Design review of a minibinder against a putative restriction endonuclease domain

This site asks a binder to pair with an exposed strand, accommodate the polar side chains along it, and cover the alanine-rich helix next door. The target is a putative restriction endonuclease domain-containing protein from Streptomycetaceae. All structures and binding effects here are computational calls on a predicted interface, not measurements.

Target sequence: MVLTAPEREARTDSGESTASSVEEAFVALSAAAPEGWRVELIEGEIHVVPPANGEHEEIVSEVTGQVRDHRKDLGRYTGVGLRVPDASPTGKVVPDFVIAPKGSFGDSLEYHDPGAVMLVGEVTSHSTADNDRGPKLRGYAAAGIAFYLLIDRERKQAVLHSLPAGKRYTRKVEVDISQPLSLPEPLGFDLDTSEF

Starting binder, 78 residues: MVRLLEASSPDKPSYAYLTVRPFKNDDGTTTVIVKIHPENDDGDLGVYIFEIILPDDELDLVVPIFKEIFAFFDELLQ

Computed backbone of the complex, before any changes:
Amino acid sequence: MVLTAPEREARTDSGESTASSVEEAFVALSAAAPEGWRVELIEGEIHVVPPANGEHEEIVSEVTGQVRDHRKDLGRYTGVGLRVPDASPTGKVVPDFVIAPKGSFGDSLEYHDPGAVMLVGEVTSHSTADNDRGPKLRGYAAAGIAFYLLIDRERKQAVLHSLPAGKRYTRKVEVDISQPLSLPEPLGFDLDTSEF
Amino acid sequence: MVRLLEASSPDKPSYAYLTVRPFKNDDGTTTVIVKIHPENDDGDLGVYIFEIILPDDELDLVVPIFKEIFAFFDELLQ
Repeated sequence: MVLTAPEREARTDSGESTASSVEEAFVALSAAAPEGWRVELIEGEIHVVPPANGEHEEIVSEVTGQVRDHRKDLGRYTGVGLRVPDASPTGKVVPDFVIAPKGSFGDSLEYHDPGAVMLVGEVTSHSTADNDRGPKLRGYAAAGIAFYLLIDRERKQAVLHSLPAGKRYTRKVEVDISQPLSLPEPLGFDLDTSEF
Repeated sequence: MVRLLEASSPDKPSYAYLTVRPFKNDDGTTTVIVKIHPENDDGDLGVYIFEIILPDDELDLVVPIFKEIFAFFDELLQ
């Protein structure tokens, strides 16, 4: 039985959050979350997710390994937090992988300015796919991140978004998983998706 | 105060996640809405919605409440 909302109460503002209350809740949830869980702030909403499964992590490992094989000069990161200007307060996200010059994240910050990021990537699950296709895409584009690589397991596609403008990417290339996906300059190699 | 406003489907979830949205009420209290989104291989299984109402100056008490909600979350996946 639910009782709180319907009767004779004055209306409050419809779900509007203040920046300070969102930030306080984000800190509190980060302190409360079990070890290994991910806490993110995406378009003014806090998301708390358990650790990824092994199938997800195999794909992350494969992508970062191929970047290593073709671009030994680049850093490949799986635990780097980024600030994204998707809303107020500024979003705080941890992409599945980040490609940037080595040393880009050498400070003690938990969430970094995204200015050095060349490519950000996400591997979907059933529960995260809508975020990866919508809110996270908008945040990465708003941050000016040149490439957003989405491995969409539910649609069985590898998708490269590029040419950010505002909260959208103006270019999209998608291939069925198993087909190669071209990563243009400055990356300059074809991603082999046959093991995805 | 913590209230369960809505309950999920009877199917057993294999995965779940939380979303949290705080907002300030006109009377100076803060409401924190916590949703648990249970899922299985077929998709979402509904939602559990918890409403936490706090005095404005007691937000640091929310941590024990979140830990209780996480304990419910773990039990849900048993």

In the starting model, binder Leu18 and Val20, on the second strand, form backbone hydrogen bonds with target Val48 and Ile46, while the binder's helix lies against target Ala28, Leu29 and Ala32. Each trial mutates the template, meaning the best binder so far.

Trial 1 changes threonine 19 to glutamine and arginine 21 to asparagine on the second strand. Thr19 rests against target Glu45 and His47, while Arg21 only brushes target Ser17, Gly44 and Glu45. The complex is predicted to form far less readily. Gln19 keeps both neighbors and hydrogen-bonds to Glu45, Asn21 grazes Glu45, and the pose shifts. These contacts neither explain the loss nor single out either mutation.

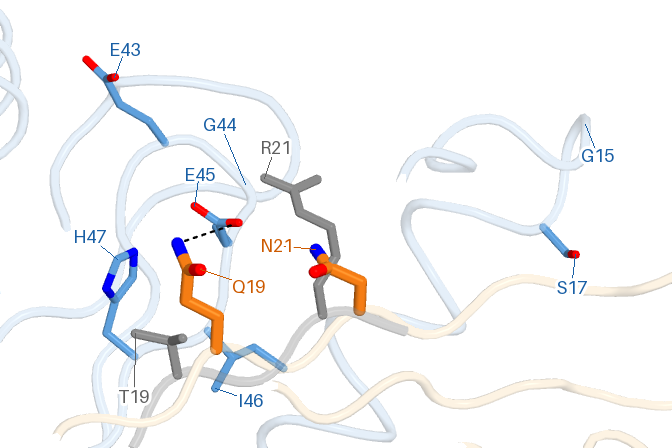
Threonine 19 to glutamine and arginine 21 to asparagine, old side chains gray and new orange, with target Ser17, Glu45 and His47 in blue. Throughout, dashed lines are the polar contacts of just the one model drawn; the description keeps to bonds found in a majority of the models.

Trial 2 changes threonine 19 to aspartate, again beside target Glu45 and His47. This makes a far poorer predicted binder than the template. No reliable pose emerges, but repulsion between aspartate and Glu45 is a plausible cause.

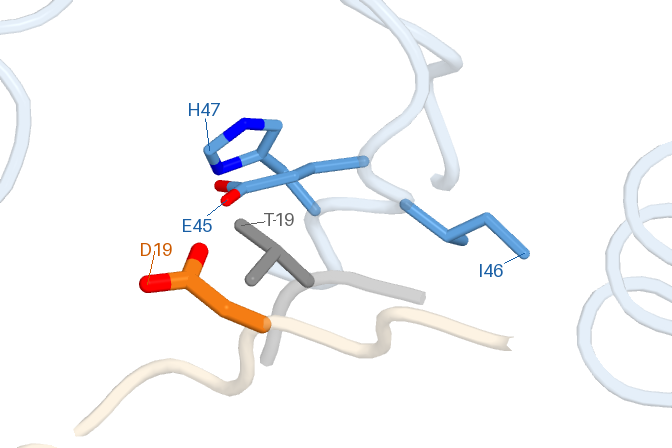
Threonine 19 to aspartate, with target Glu45, Ile46 and His47.

Trial 3 changes tyrosine 17 to aspartate, removing a second-strand ring that touches target loop residue Ser127. In the model, complex formation seems about unaffected, and the template stays. Asp17 hydrogen-bonds to Ser127 and touches target Val49, while a shifted pose brings binder Glu39 against target His126. The new contacts may offset the lost ring.

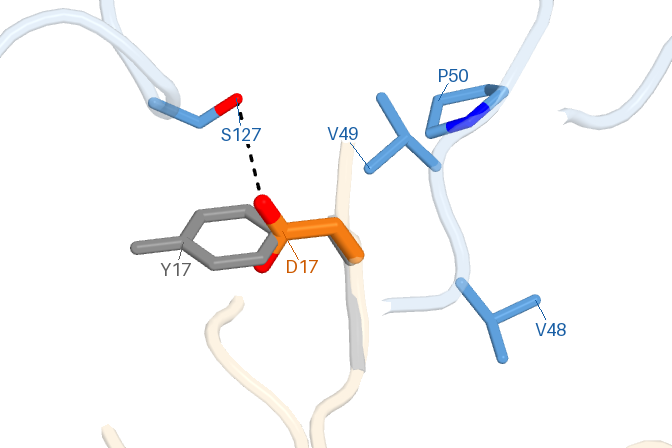
Tyrosine 17 to aspartate near target Val49 and Ser127, with the old binder laid onto the new pose.

Trial 4 changes valine 20 to lysine and lysine 67 to arginine. Val20 pairs with target Ile46 and touches target Leu29, while Lys67, on the binder's helix, meets target Ala32. The binder is expected to bind far less tightly. It cannot be placed with confidence. Burying a charge against Leu29 is the likely cost, although this trial cannot separate the mutations.

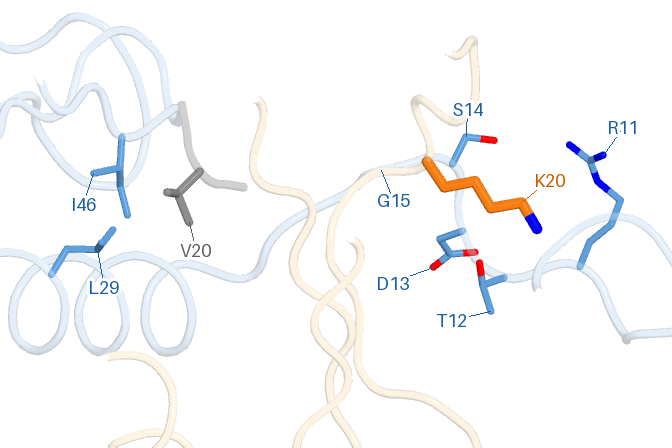
Valine 20 to lysine near target Leu29 and Ile46, with the variant laid onto the earlier pose.

Trial 5 changes valine 62 to leucine, at a helix position that scarcely reaches target Ala28. The bottom line is greatly improved predicted binding, and this variant becomes the template. Leu62 now rests on target Ala25. The longer nonpolar side chain probably fills space that the small alanines leave between the helices.

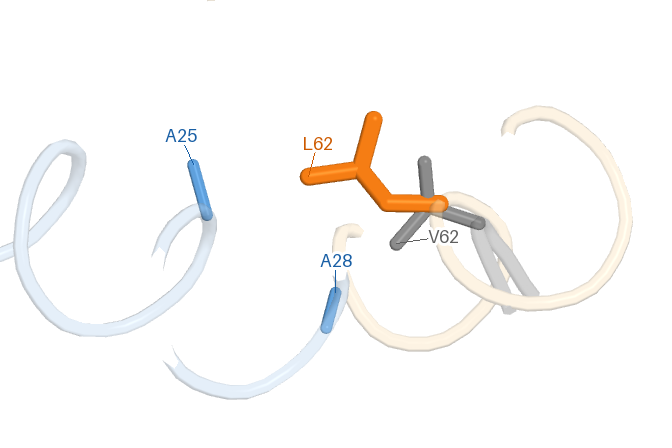
Valine 62 to leucine, with target Ala25 and Ala28.

Trial 6 changes phenylalanine 66 to tyrosine and phenylalanine 70 to aspartate on the helix. Phe66 touches target Ala28 and Leu29, and Phe70 covers target Leu29, Ala32, Ala33, Pro34 and Val48. The modelled complex forms far less readily. In a shifted pose, Tyr66 meets Leu29 and Ala32, but Asp70 finds no lasting partner. Trading a ring for a charge over this nonpolar patch is the likelier cause, though the tyrosine may contribute.

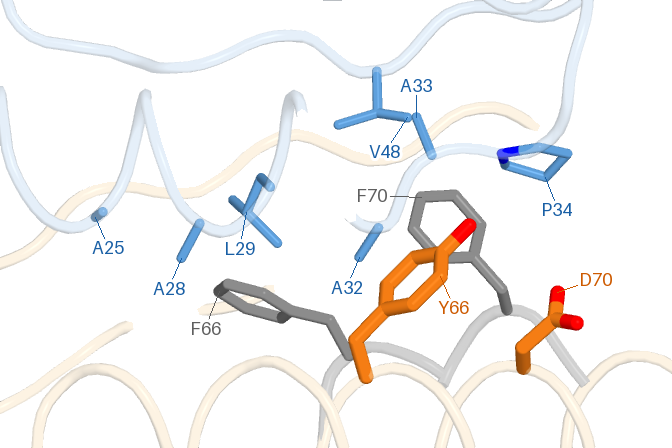
Phenylalanine 66 to tyrosine and phenylalanine 70 to aspartate, with target Leu29, Ala32, Pro34 and Val48.

Trial 7 changes proline 22 to valine and phenylalanine 73 to valine. Pro22, on the second strand, touches target Ser21, Val22 and Ala25, and Phe73, on the helix, touches target Trp37. The complex is predicted to form more readily, so both mutations join the template. Binder Val22 keeps these contacts except Ala25, Val73 only grazes Trp37, and binder Arg21 gains a salt bridge to target Glu45. Valine may suit the strand better than proline, but neither mutation is tested alone.

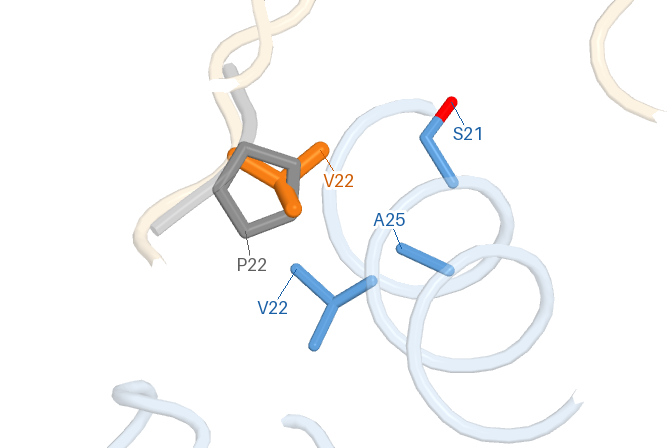
Proline 22 to valine, with target Ser21, Val22 and Ala25.

Trial 8 changes glutamate 39 to arginine and phenylalanine 66 to leucine. Glu39, on the third strand, brushes target His126, while Phe66 lies on target Ala28 and Leu29. The result is a roughly equivalent predicted binder, which is not kept. The pose shifts, Arg39 makes no consistent contact, and Leu66 retains the ring's partners and adds target Ala32. Position 66 may need nonpolar bulk more than aromaticity.

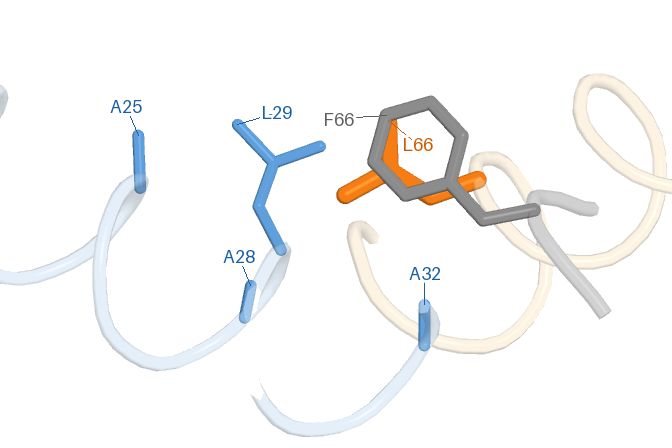
Phenylalanine 66 to leucine, with target Ala28, Leu29 and Ala32.

Trial 9 changes lysine 67 to arginine by itself, next to target Ala32. Computed complex formation seems essentially unaffected, and the template stays. Arg67 touches the same alanine, probably through its hydrocarbon stem. Although the template has changed since trial 4, this points to Lys20 as that variant's liability.

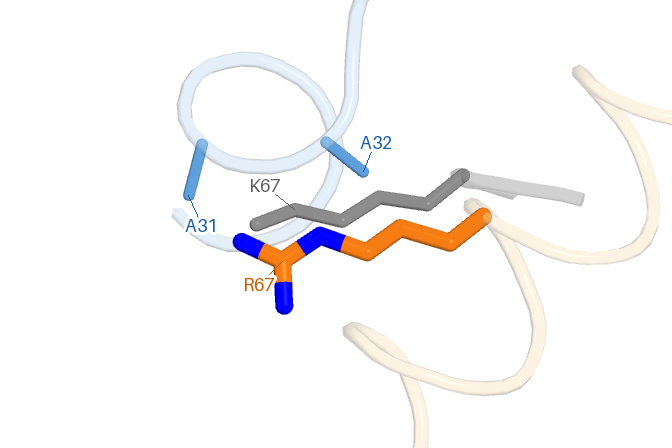
Lysine 67 to arginine, with target Ala31 and Ala32.

Trial 10 changes lysine 24 to arginine and lysine 67 to isoleucine. Lys24, on the second strand, lies against target Ser17 and Thr18, and Lys67 against target Ala32. The binder is expected to bind about as tightly, and neither mutation is kept. Arg24 adds backbone-mediated hydrogen bonds with Ser17 and Thr18, while Ile67 still meets Ala32. A charge at position 67 appears dispensable.

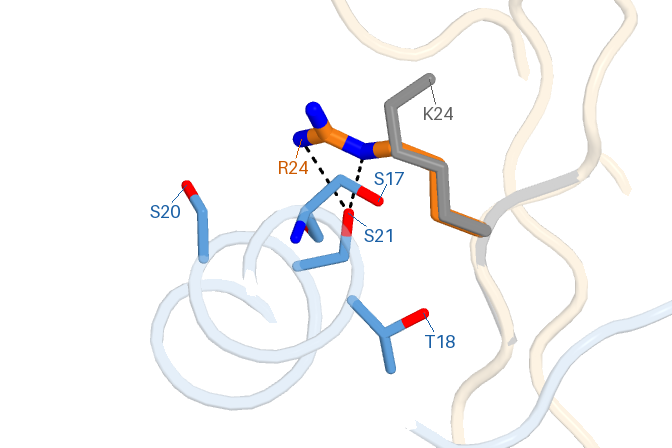
Lysine 24 to arginine near target Ser17 and Thr18, with the old binder laid onto the new pose.

Trial 11 changes arginine 21 to lysine, at the salt bridge with target Glu45. On balance, predicted binding is unaffected, so arginine stays. Lys21 touches Glu45 without bridging to it, suggesting that the bridge itself adds little.

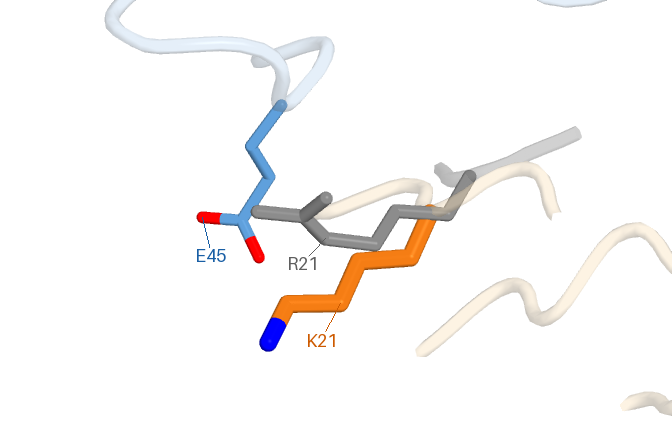
Arginine 21 to lysine, with target Glu45.

Trial 12 changes lysine 24 to arginine alone, beside target Ser17 and Thr18. The modelled complex forms about as readily, and lysine stays. Arg24 keeps both contacts and hydrogen-bonds to the Ser17 backbone, a bond that may merely replace one with water.

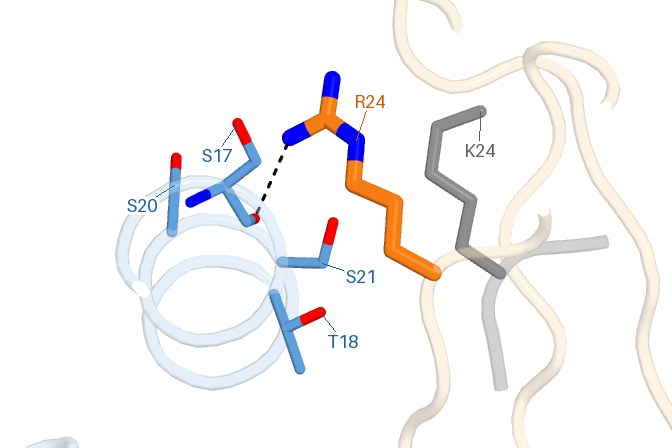
Lysine 24 to arginine, with target Ser17, Thr18 and Ser21.

Trial 13 changes valine 20 to isoleucine and glutamate 39 to threonine. Val20 meets target Leu29 and Ile46, and Glu39 grazes target His126. The complex is predicted to form about as readily, leaving the template unchanged. Ile20 preserves the strand pairing and nestles against Leu29 and Ile46, but binder Leu18 loses its packing against target Val48, and Thr39 has no stable partner. The larger side chain seems only to redistribute the packing.

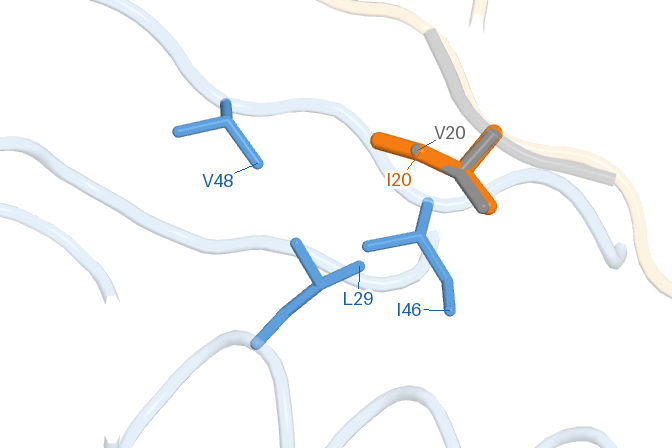
Valine 20 to isoleucine, with target Leu29, Ile46 and Val48.

Trial 14 changes threonine 19 to arginine and threonine 30 to asparagine. Thr19 touches target Glu45 and His47, and Thr30, on the third strand, hydrogen-bonds to target Ser21. The pair makes a better predicted binder and joins the template. Arg19 keeps both neighbors and hydrogen-bonds to His47, Asn30 retains the Ser21 bond, and binder Lys24 gains one to that serine. A positive side chain near Glu45 may help where aspartate and glutamine do not, but the credit belongs to the pair.

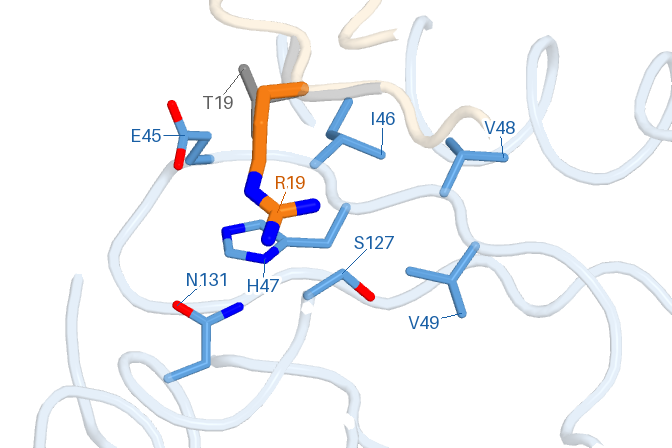
Threonine 19 to arginine, with target Glu45, His47 and Asn131.

Trial 15 changes tyrosine 17 to isoleucine and lysine 67 to tryptophan. Tyr17 now touches target Val49 and Ser127, and Lys67 touches target Ala32. Modelled complex formation seems about unaffected, so neither is kept. Ile17 retains only Val49, Trp67 reaches nothing beyond Ala32, and binder Arg19 loses its hydrogen bond to target His47. Both mutated positions appear tolerant, and that bond seems unlikely to explain trial 14 alone.

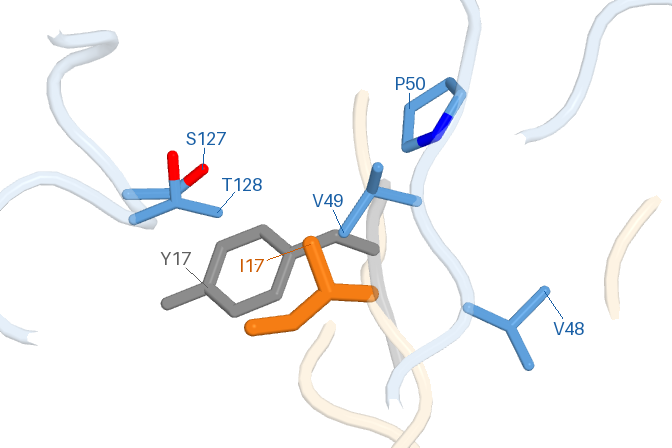
Tyrosine 17 to isoleucine, with target Val49, Pro50 and Ser127.

The best design overall comes from trial 14. It carries Arg19, Val22, Asn30, Leu62 and Val73, has a confidently modelled interface, and is predicted to bind far better than the start.

Final sequence: MVRLLEASSPDKPSYAYLRVRVFKNDDGTNTVIVKIHPENDDGDLGVYIFEIILPDDELDLLVPIFKEIFAFVDELLQ

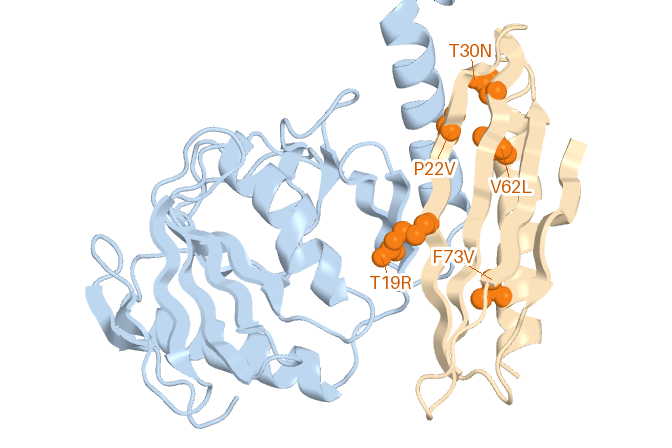
The final complex, target pale blue and binder pale orange, with side chains that differ from the start as orange spheres.

The predictions favor a binder that pairs positions 18 and 20 with the target strand and covers the target helix with nonpolar side chains. Leucine at 62, reaching target Ala25, is the clearest gain. Position 20 accepts valine or isoleucine, position 66 accepts phenylalanine or leucine, and phenylalanine at 70 appears worth preserving. Valines at 22 and 73 are favored as a pair, as are arginine at 19 and asparagine at 30.

Binder positions 17, 39 and 67 tolerate varied chemistry, and lysine and arginine serve about equally at 21 and 24. The predictions argue against aspartate at 19, or glutamine there combined with asparagine at 21. On the less direct evidence of paired mutations, they also disfavor a charge at 20 or 70, where the target presents a nonpolar surface.